Redesigning a minibinder against a pentatricopeptide repeat protein

The target is a pentatricopeptide repeat superfamily protein from Rosaceae, or possibly one domain of it.

Target sequence: MEGKKLDVNIVIYTILIEGLCIAGKIESARVLFRGLSSKGLQPNARTYNIMIKGLCIGGLTCEAEKLLTEMEEKVCSPDGYSYNIIIQGFINNNETDRAMELIQQMVERGSLRMHQLQN

Starting binder: EGYIMYLAFRVPEDEEDSPVDVSRRRAAEFLPGLADYIVRVVPFRRKEPGGVGRRIIVQLRVPPSVEAPEAFRYVDEKGNEYVAVLAASEDDLQ

Co-folded model of the target and the binder:
């Protein structure tokens, strides 16, 4: 019951955060995102991805990258969707060298993970 | 619908073909028919120990019916390095 109610609430707040990002109100979106824990809510992978996308649109690519790292620590490893958002963000902000570095990180992590599973 | 794939590779300084033509050639060498799915070609220069080298990032939208390889790095017989990454589709956004 409460877990189901919390899931609905985080969905609603994720939509609100996305709306703020689209409206160009990135600082308001960030405050709302950071305030979720005080509301008893935990951001999920979608919440992180929406905030990361918003940061990239706003040109805040360094902060987006830090949030990607935080996602891995607190929720789960970023997936291909998460990486695509930030790679496109870097390219669109003329930070293609950083996009290349991130692509290389994905390959290295995938190669290590695949090797470990085979052993 | 589908998947986003990235290919990244080095380009010789004396390469005369356009970035689009190079990208189509390299995509086809990687997997036949892949060149048809290219949606973006991003040429750039990257600082390397020996100076500044030419590179291209290619973004592709691959149909879900094509089983693309997972991210890996390989070197072909000519010494060209490829970095391929399988990413989630933009259409999977909600």
């Amino acid at each position: 019951m409460e877990g189901k109610k919390l899931d609905v609430n985080i969905v609603i707040y994720t939509i609100l955060i996305e709306g703020l990002c689209i409206a160009g109100k990135i600082e308001s979106a960030r405050v709302l995102f950071r305030g979720l824990s005080s509301k008893g809510l935990q951001p999920n992978a979608r919440t992180y991805n929406i905030m990361i996308k918003g940061l990239c649109i706003g040109g805040l690519t360094c902060e987006a990258e830090k949030l990607l790292t935080e996602m891995e620590e607190k929720v789960c490893s970023p997936d291909g969707y998460s990486y695509n958002i930030i790679i496109q963000g870097f390219i669109n902000n003329n930070e293609t060298d950083r996009a290349m570095e991130l692509i290389q990180q994905m390959v290295e992590r995938g190669s290590l993970r695949m090797h470990q599973l085979q052993n | 619908e589908g998947y986003i794939m990235y290919l990244a590779f080095r380009v010789p300084e004396d390469e005369e073909d356009s970035p689009v033509d190079v990208s189509r050639r390299r995509a086809a060498e990687f997997l036949p028919g892949l060149a048809d799915y290219i949606v973006r070609v991003v040429p750039f220069r990257r600082k390397e120990p020996g100076g500044v080298g030419r590179r291209i990032i290619v973004q592709l939208r691959v149909p879900p019916s094509v089983e693309a390889p997972e991210a890996f790095r390989y070197v072909d017989e000519k010494g060209n390095e490829y970095v391929a990454v399988l990413a989630a589709s933009e259409d999977d956004l909600q």

All structures and effects on binding here are computed by a structure prediction model, not measured.

Trial 1. Binder Arg40, which hydrogen-bonds to the target's Asn92, is changed to His, and Arg73, which grazes target Val107, to Leu. The variant is predicted to bind far more weakly, so the starting design remains the running best. The model cannot place it reliably on the target. Histidine may be too short to reach Asn92, but either mutation could be responsible.

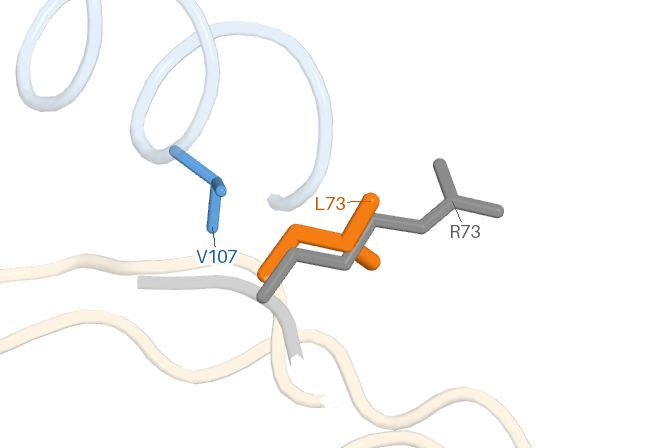
Arg73 to Leu near target Val107, with the old side chain gray, the new one orange and target residues blue, as in all the close-ups. Here and below, any dashes link polar atoms that lie close in one sampled model; the text counts only contacts that most of the models share.

Trial 2. The binder takes Arg40 to Pro, Ala71 to Glu and Glu90 to Asp. Arg40 bonds to target Asn92, Ala71 rests on target Val107, and Glu90 has no lasting contact. The predicted effect is strongly negative, and all are discarded. No dependable binding mode emerges. Proline lacks the backbone NH that strands use for pairing, and glutamate brings charge to a nonpolar contact, so either could do harm.

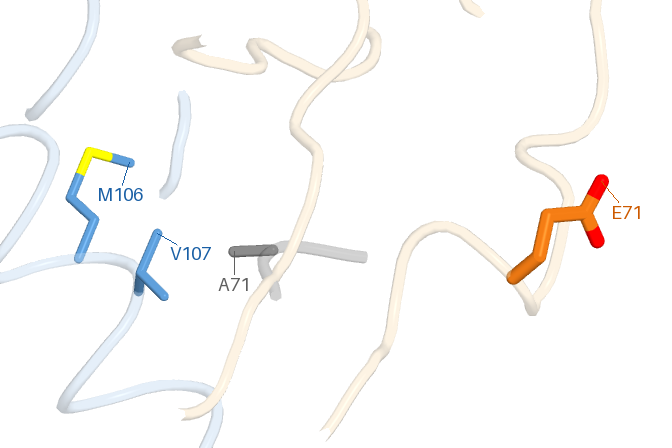
Ala71 to Glu, overlaid on the earlier pose, with target Met106 and Val107.

Trial 3. Binder Phe44, which lies across target Thr96, Asp97 and Met100, becomes Asn. Glu90 goes to Met, and Leu93, on target Tyr81, goes to Arg. This is a poorer predicted binder and is set aside. Met90 and Arg93 both meet Tyr81, and Arg93 forms a salt bridge with target Asp79. However, Asn44 holds only Thr96, and binder Arg46 leaves Met100, although Arg55 moves onto it. The new contacts probably cannot make up for the missing ring.

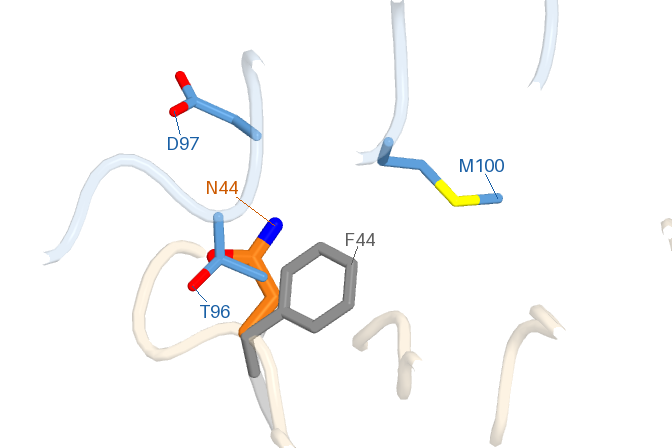
Phe44 to Asn, with target Thr96, Asp97 and Met100.

Trial 4. The mutations are Phe44 to Leu, at the same patch, and Ala88 to Phe, where the binder touches target Tyr81. Predicted binding is weaker, and neither is kept. Leu44 retains target Thr96 and Met100 but not Asp97, while Phe88 only skims Asn84. The binder shifts, loosening its Tyr6 from Asn84 and its Arg46 from Met100. Leucine may cover too little, or the new ring may not fit.

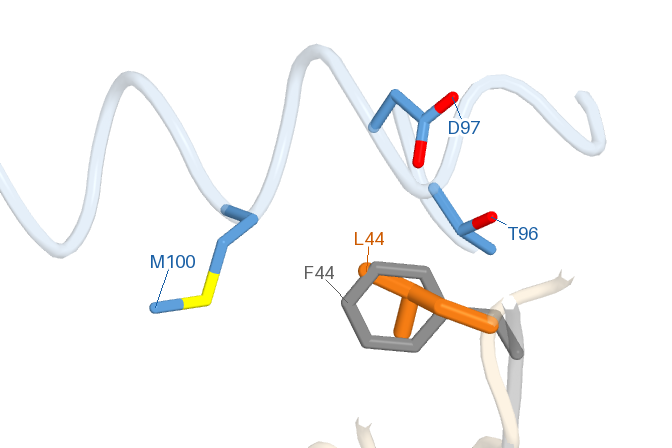
Phe44 to Leu, with target Thr96, Asp97 and Met100.

Trial 5. Binder Val11 becomes Ile, Tyr74 becomes Phe and Val85 becomes Ala. Only Val85 has steady contacts, with target Ile103, Met106 and Val107. The variant is predicted to bind much more weakly and is dropped. Its position on the target is uncertain. The likeliest cause is that alanine leaves a gap against this hydrophobic cluster, though the other mutations could affect the binder's fold.

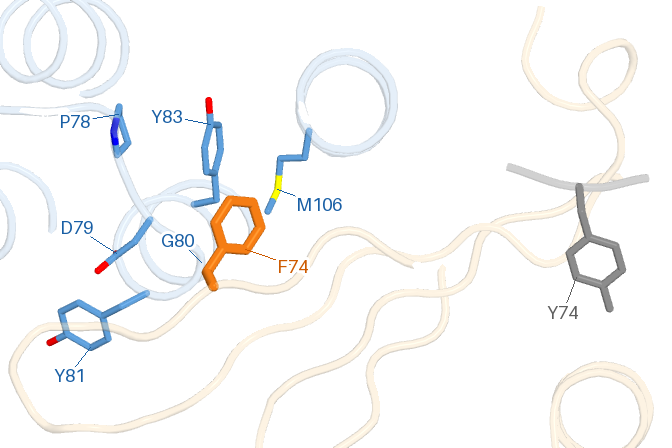
Tyr74 to Phe, overlaid on the earlier pose, with target Pro78, Asp79, Gly80, Tyr81, Tyr83 and Met106.

Trial 6. Binder Ala84, at the edge of target Val107, changes to Met, and Leu93, on target Tyr81, to Phe. The predicted effect is negative, leaving the running best unchanged. Met84 still only brushes Val107, while Phe93 keeps Tyr81 and adds target Asn84. These contacts do not explain the decline.

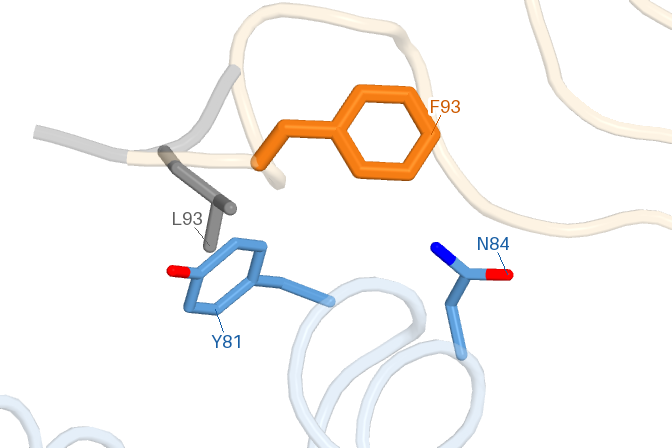
Leu93 to Phe, with the old binder overlaid on the new pose, beside target Tyr81 and Asn84.

Trial 7. The binder receives Ile4 to Thr, Tyr6 to Ile and Arg55 to Asn. Tyr6 hydrogen-bonds to target Asn84 and lies against it, Ile87 and Ile103. Ile4 lightly touches Asn84, and Arg55 lightly touches target Met100 and Gln104. The result is a far poorer predicted binder and is rejected. No reliable complex is found. Losing Tyr6 is the leading suspect, since isoleucine supplies neither its hydroxyl nor its broad ring.

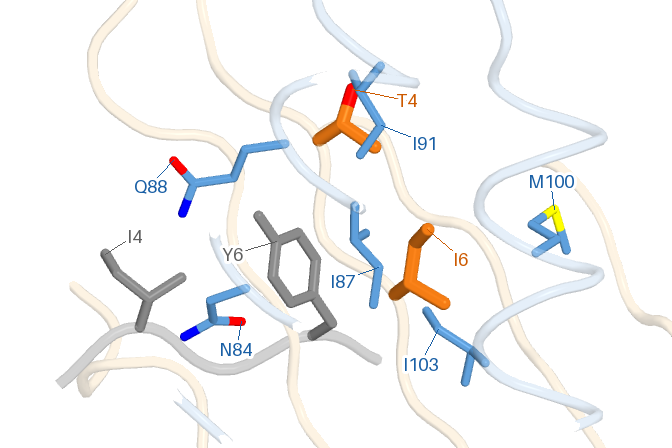
Tyr6 to Ile and Ile4 to Thr, with target Asn84, Ile87, Gln88, Ile91, Met100 and Ile103.

Trial 8. Binder Ile4, beside target Asn84, becomes Leu, and Leu93, on target Tyr81, becomes Glu. The pair is predicted to bind more weakly and is not retained. Leu4 skims target Asn84 and Gln88, Glu93 nearly loses Tyr81, and binder Tyr6 no longer presses on Asn84. A carboxylate is probably a poor substitute for leucine against an aromatic ring.

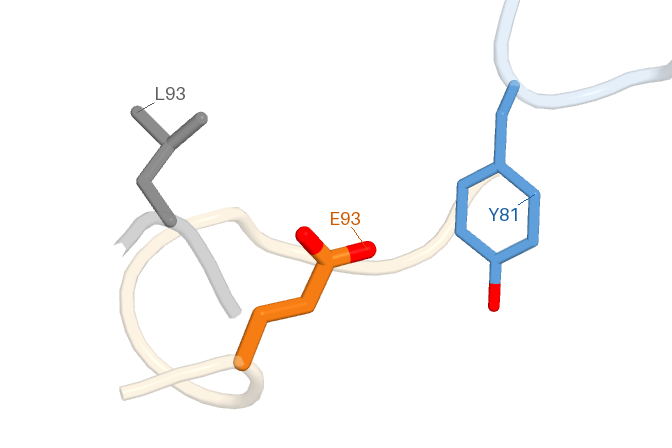
Leu93 to Glu, with the old binder overlaid on the new pose, beside target Tyr81.

Trial 9. Ile4 goes to His and Arg40 to Tyr, altering the binder's light contact with target Asn84 and its hydrogen bond to Asn92. The predicted effect is sharply negative, so the starting design stands. The model finds no convincing placement. Arginine's long, flexible chain may suit position 40 better than a ring, but it has not been replaced alone.

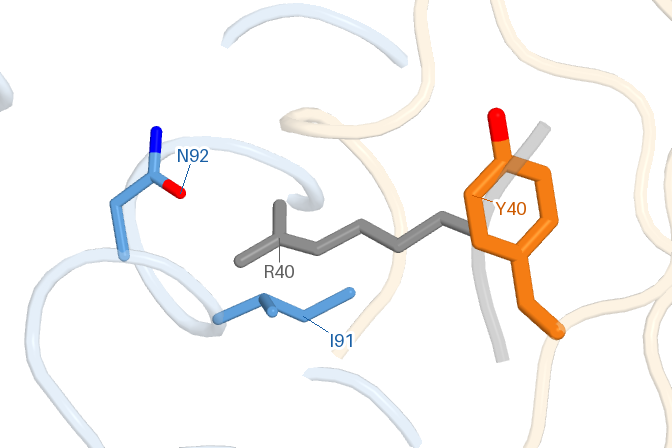
Arg40 to Tyr, overlaid on the earlier pose, with target Ile91 and Asn92.

Trial 10. Binder Val83, which sits on target Ile103 and Val107, is changed to Trp. The variant is predicted to bind more tightly and becomes the running best. Trp83 keeps Val107 and exchanges Ile103 for target Met100 and Gln104. With no other mutation present, the gain belongs to tryptophan, whose large, flat ring probably covers more of the helix surface than valine can.

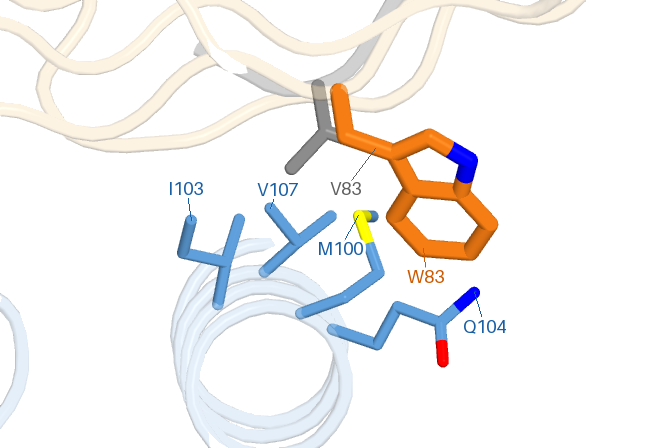
Val83 to Trp, with target Met100, Ile103, Gln104 and Val107.

Trial 11. The binder takes Lys47 to Val, Ala87 to Pro and Leu93 to His. Lys47 grazes target Asp97, Ala87 rests on Asn84, and Leu93 lies against Tyr81 and Ile85. Predicted binding is much weaker, and the Trp83 design is retained. Val47 and His93 make no steady contact, Pro87 only brushes target Gly80 and Asn84, and the binder shifts, pulling its Asp92 off Tyr81. Proline may distort the strand, compounding the loss of Leu93.

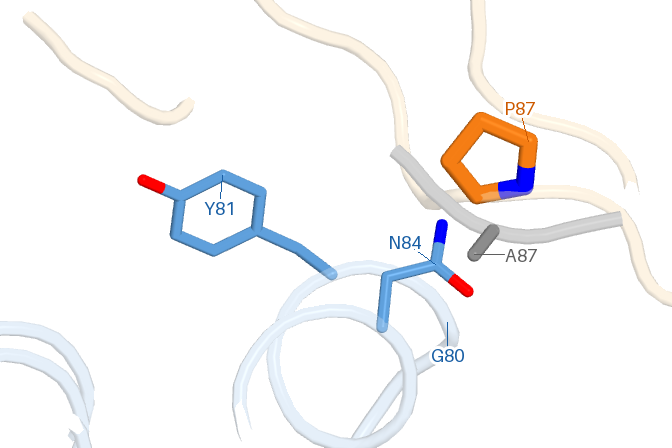
Ala87 to Pro, with target Gly80, Tyr81 and Asn84.

Trial 12. Binder Arg55, just touching target Met100 and Gln104, becomes Tyr, and Ala87, on target Asn84, becomes Leu. This is a better predicted binder, and both mutations join Trp83 in the running best. Tyr55 settles onto Met100, and Leu87 spans target Gly80, Tyr83 and Asn84. Binder Ala88 loosens from Gly80 and Tyr81, and Arg46 loses its hydrogen bond to the target's Asp97 backbone. Added nonpolar contact probably outweighs these losses, though the credit cannot be divided.

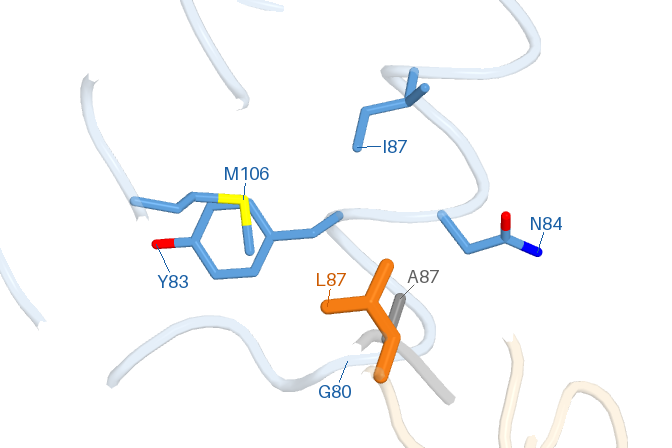
Ala87 to Leu, with target Gly80, Tyr83, Asn84, Ile87 and Met106.

Trial 13. Binder Val42, on target Ile91, and Glu90, marginally touching target Tyr81, both become Tyr. Predicted binding is essentially unchanged, and neither is adopted. Tyr42 meets the same Ile91, Tyr90 has no lasting partner, and binder Ala71 gains target Met106. The bond from binder Arg40 to target Asn92 disappears, suggesting that this bond alone does not explain the earlier losses when Arg40 was replaced.

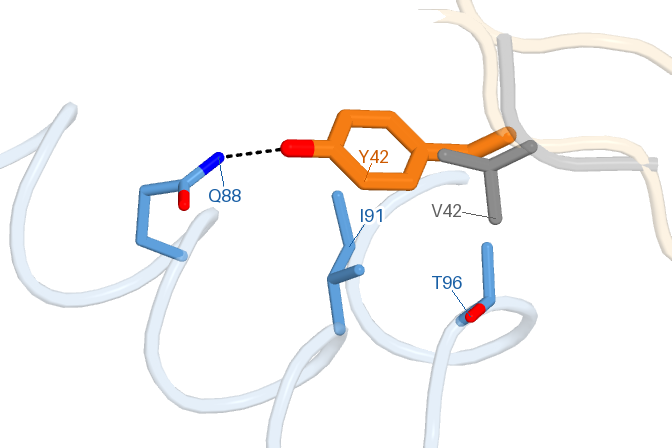
Val42 to Tyr, with target Gln88, Ile91 and Thr96.

Trial 14. The binder mutations are Arg40 to Leu, Arg46 to Lys and Leu87 to Arg. Arg40 bonds to target Asn92, and Leu87 covers Gly80, Tyr83 and Asn84. Arg46 lies on target Met100, forms a salt bridge with Asp97 and hydrogen-bonds to Gln104. The predicted effect is strongly negative, and all are discarded. Leu40 and Lys46 make only glancing contacts, and Arg87 loses Tyr83 despite a backbone hydrogen bond with Asn84. The binder shifts, separating its Tyr6 from target Ile103 and its Val42 from Ile91. Several weakened contacts probably add up.

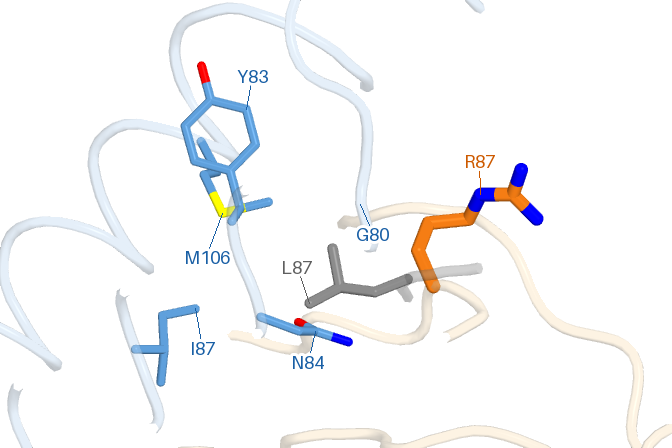
Leu87 to Arg, with target Gly80, Tyr83, Asn84, Ile87 and Met106.

Trial 15. Binder Arg46, with those same links to target Asp97, Met100 and Gln104, is changed alone to Phe. The variant is predicted to bind about as well, so Arg46 stays. Phe46 lies against all of these and target Glu101, without the salt bridge or hydrogen bond. Broad surface contact can apparently stand in for charge here.

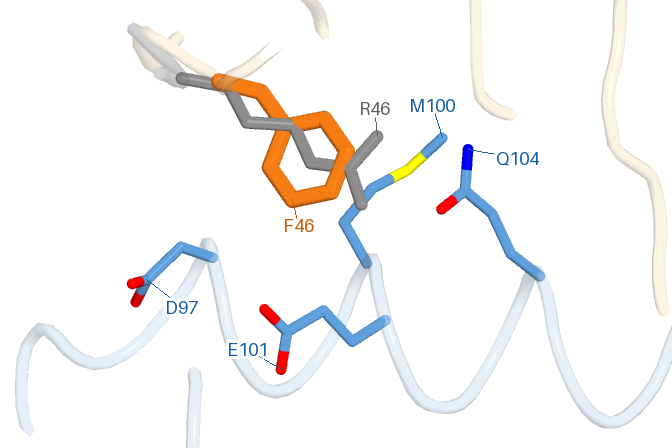
Arg46 to Phe, with target Asp97, Met100, Glu101 and Gln104.

Trial 16. Binder Tyr55, resting on target Met100, becomes Phe. The predicted effect is neutral, and the running best keeps Tyr55. Phe55 makes the same contact, which suggests that the ring provides it and the hydroxyl adds little.

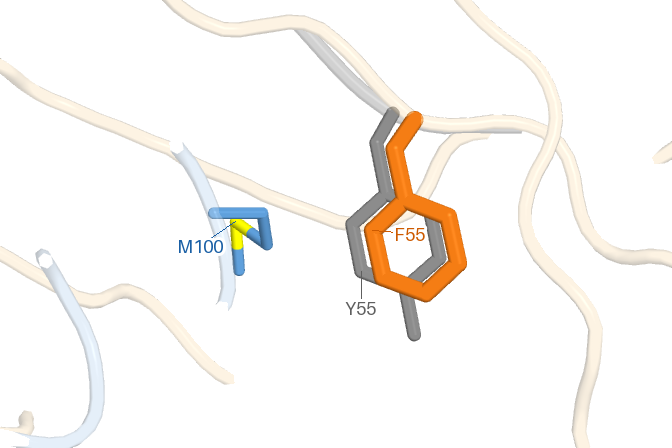
Tyr55 to Phe, with target Met100.

Trial 17. The binder takes Val58 to Leu, Phe72 to Asp and Ala88 to Gly. Val58 has no steady target contact, Phe72 grazes target Val107, and Ala88 grazes Gly80. The variant is predicted to bind more tightly, and all three mutations enter the running best. The new residues touch the target no more than the old, and binder Ala71 loses Val107. The contacts leave the gain unexplained, and no single mutation can be credited.

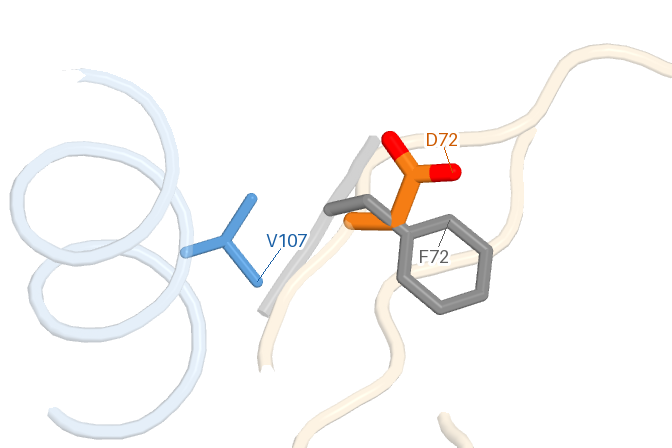
Phe72 to Asp, with target Val107.

Trial 18. Binder Ala71, now on target Gly110, becomes His, and Leu87, on target Gly80, Tyr83 and Asn84, becomes Tyr. This is a poorer predicted binder and is not kept. Tyr87 extends to target Ile87 and Met106, and binder Val85 regains Ile103. But His71 only skims target Ser111, and binder Leu93 comes off Tyr81. The larger side chains may gain contacts at the expense of the fit nearby.

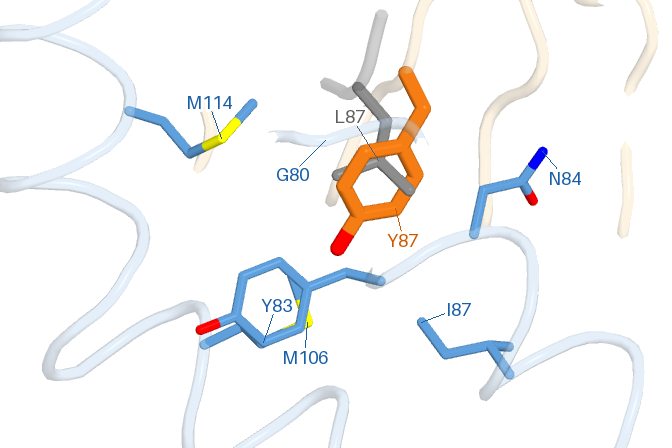
Leu87 to Tyr, with target Gly80, Tyr83, Asn84, Ile87, Met106 and Met114.

The best design overall comes from trial 17 and carries Tyr55, Leu58, Asp72, Trp83, Leu87 and Gly88. It is predicted to bind far more tightly than the start, with a confidently modelled interface.

Final binder: EGYIMYLAFRVPEDEEDSPVDVSRRRAAEFLPGLADYIVRVVPFRRKEPGGVGRYIILQLRVPPSVEAPEADRYVDEKGNEYWAVLLGSEDDLQ

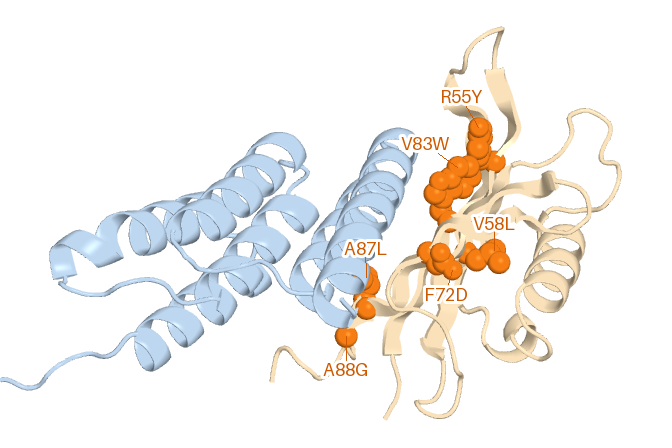
The final complex, with the target pale blue, the binder pale orange and side chains that differ from the start as orange spheres.

Against this target, the predictions favor binder strands that lay aromatic and aliphatic side chains across the helices. Target Met100 is the hub, met by binder Ala8, Phe44, Arg46, Tyr55, Ile57 and Trp83. Tryptophan at binder position 83 has the clearest support. Position 55 accepts Tyr or Phe, and position 46 accepts Arg or Phe.

Elsewhere, the predictions favor keeping binder Tyr6 for target Asn84, Ile87 and Ile103, Phe44 for Thr96 and Asp97, and Arg40 near Asn92. They also favor moderate nonpolar side chains: binder Val85 on target Met106, Leu87 on Gly80, Tyr83 and Asn84, and Leu93 on Tyr81. These preferences are less certain because the mutations came in groups. With the same caution, the predictions argue against proline in the contacting strands, smaller residues at binder positions 6, 44 and 85, charge at 87 or 93, and anything larger than alanine at 71.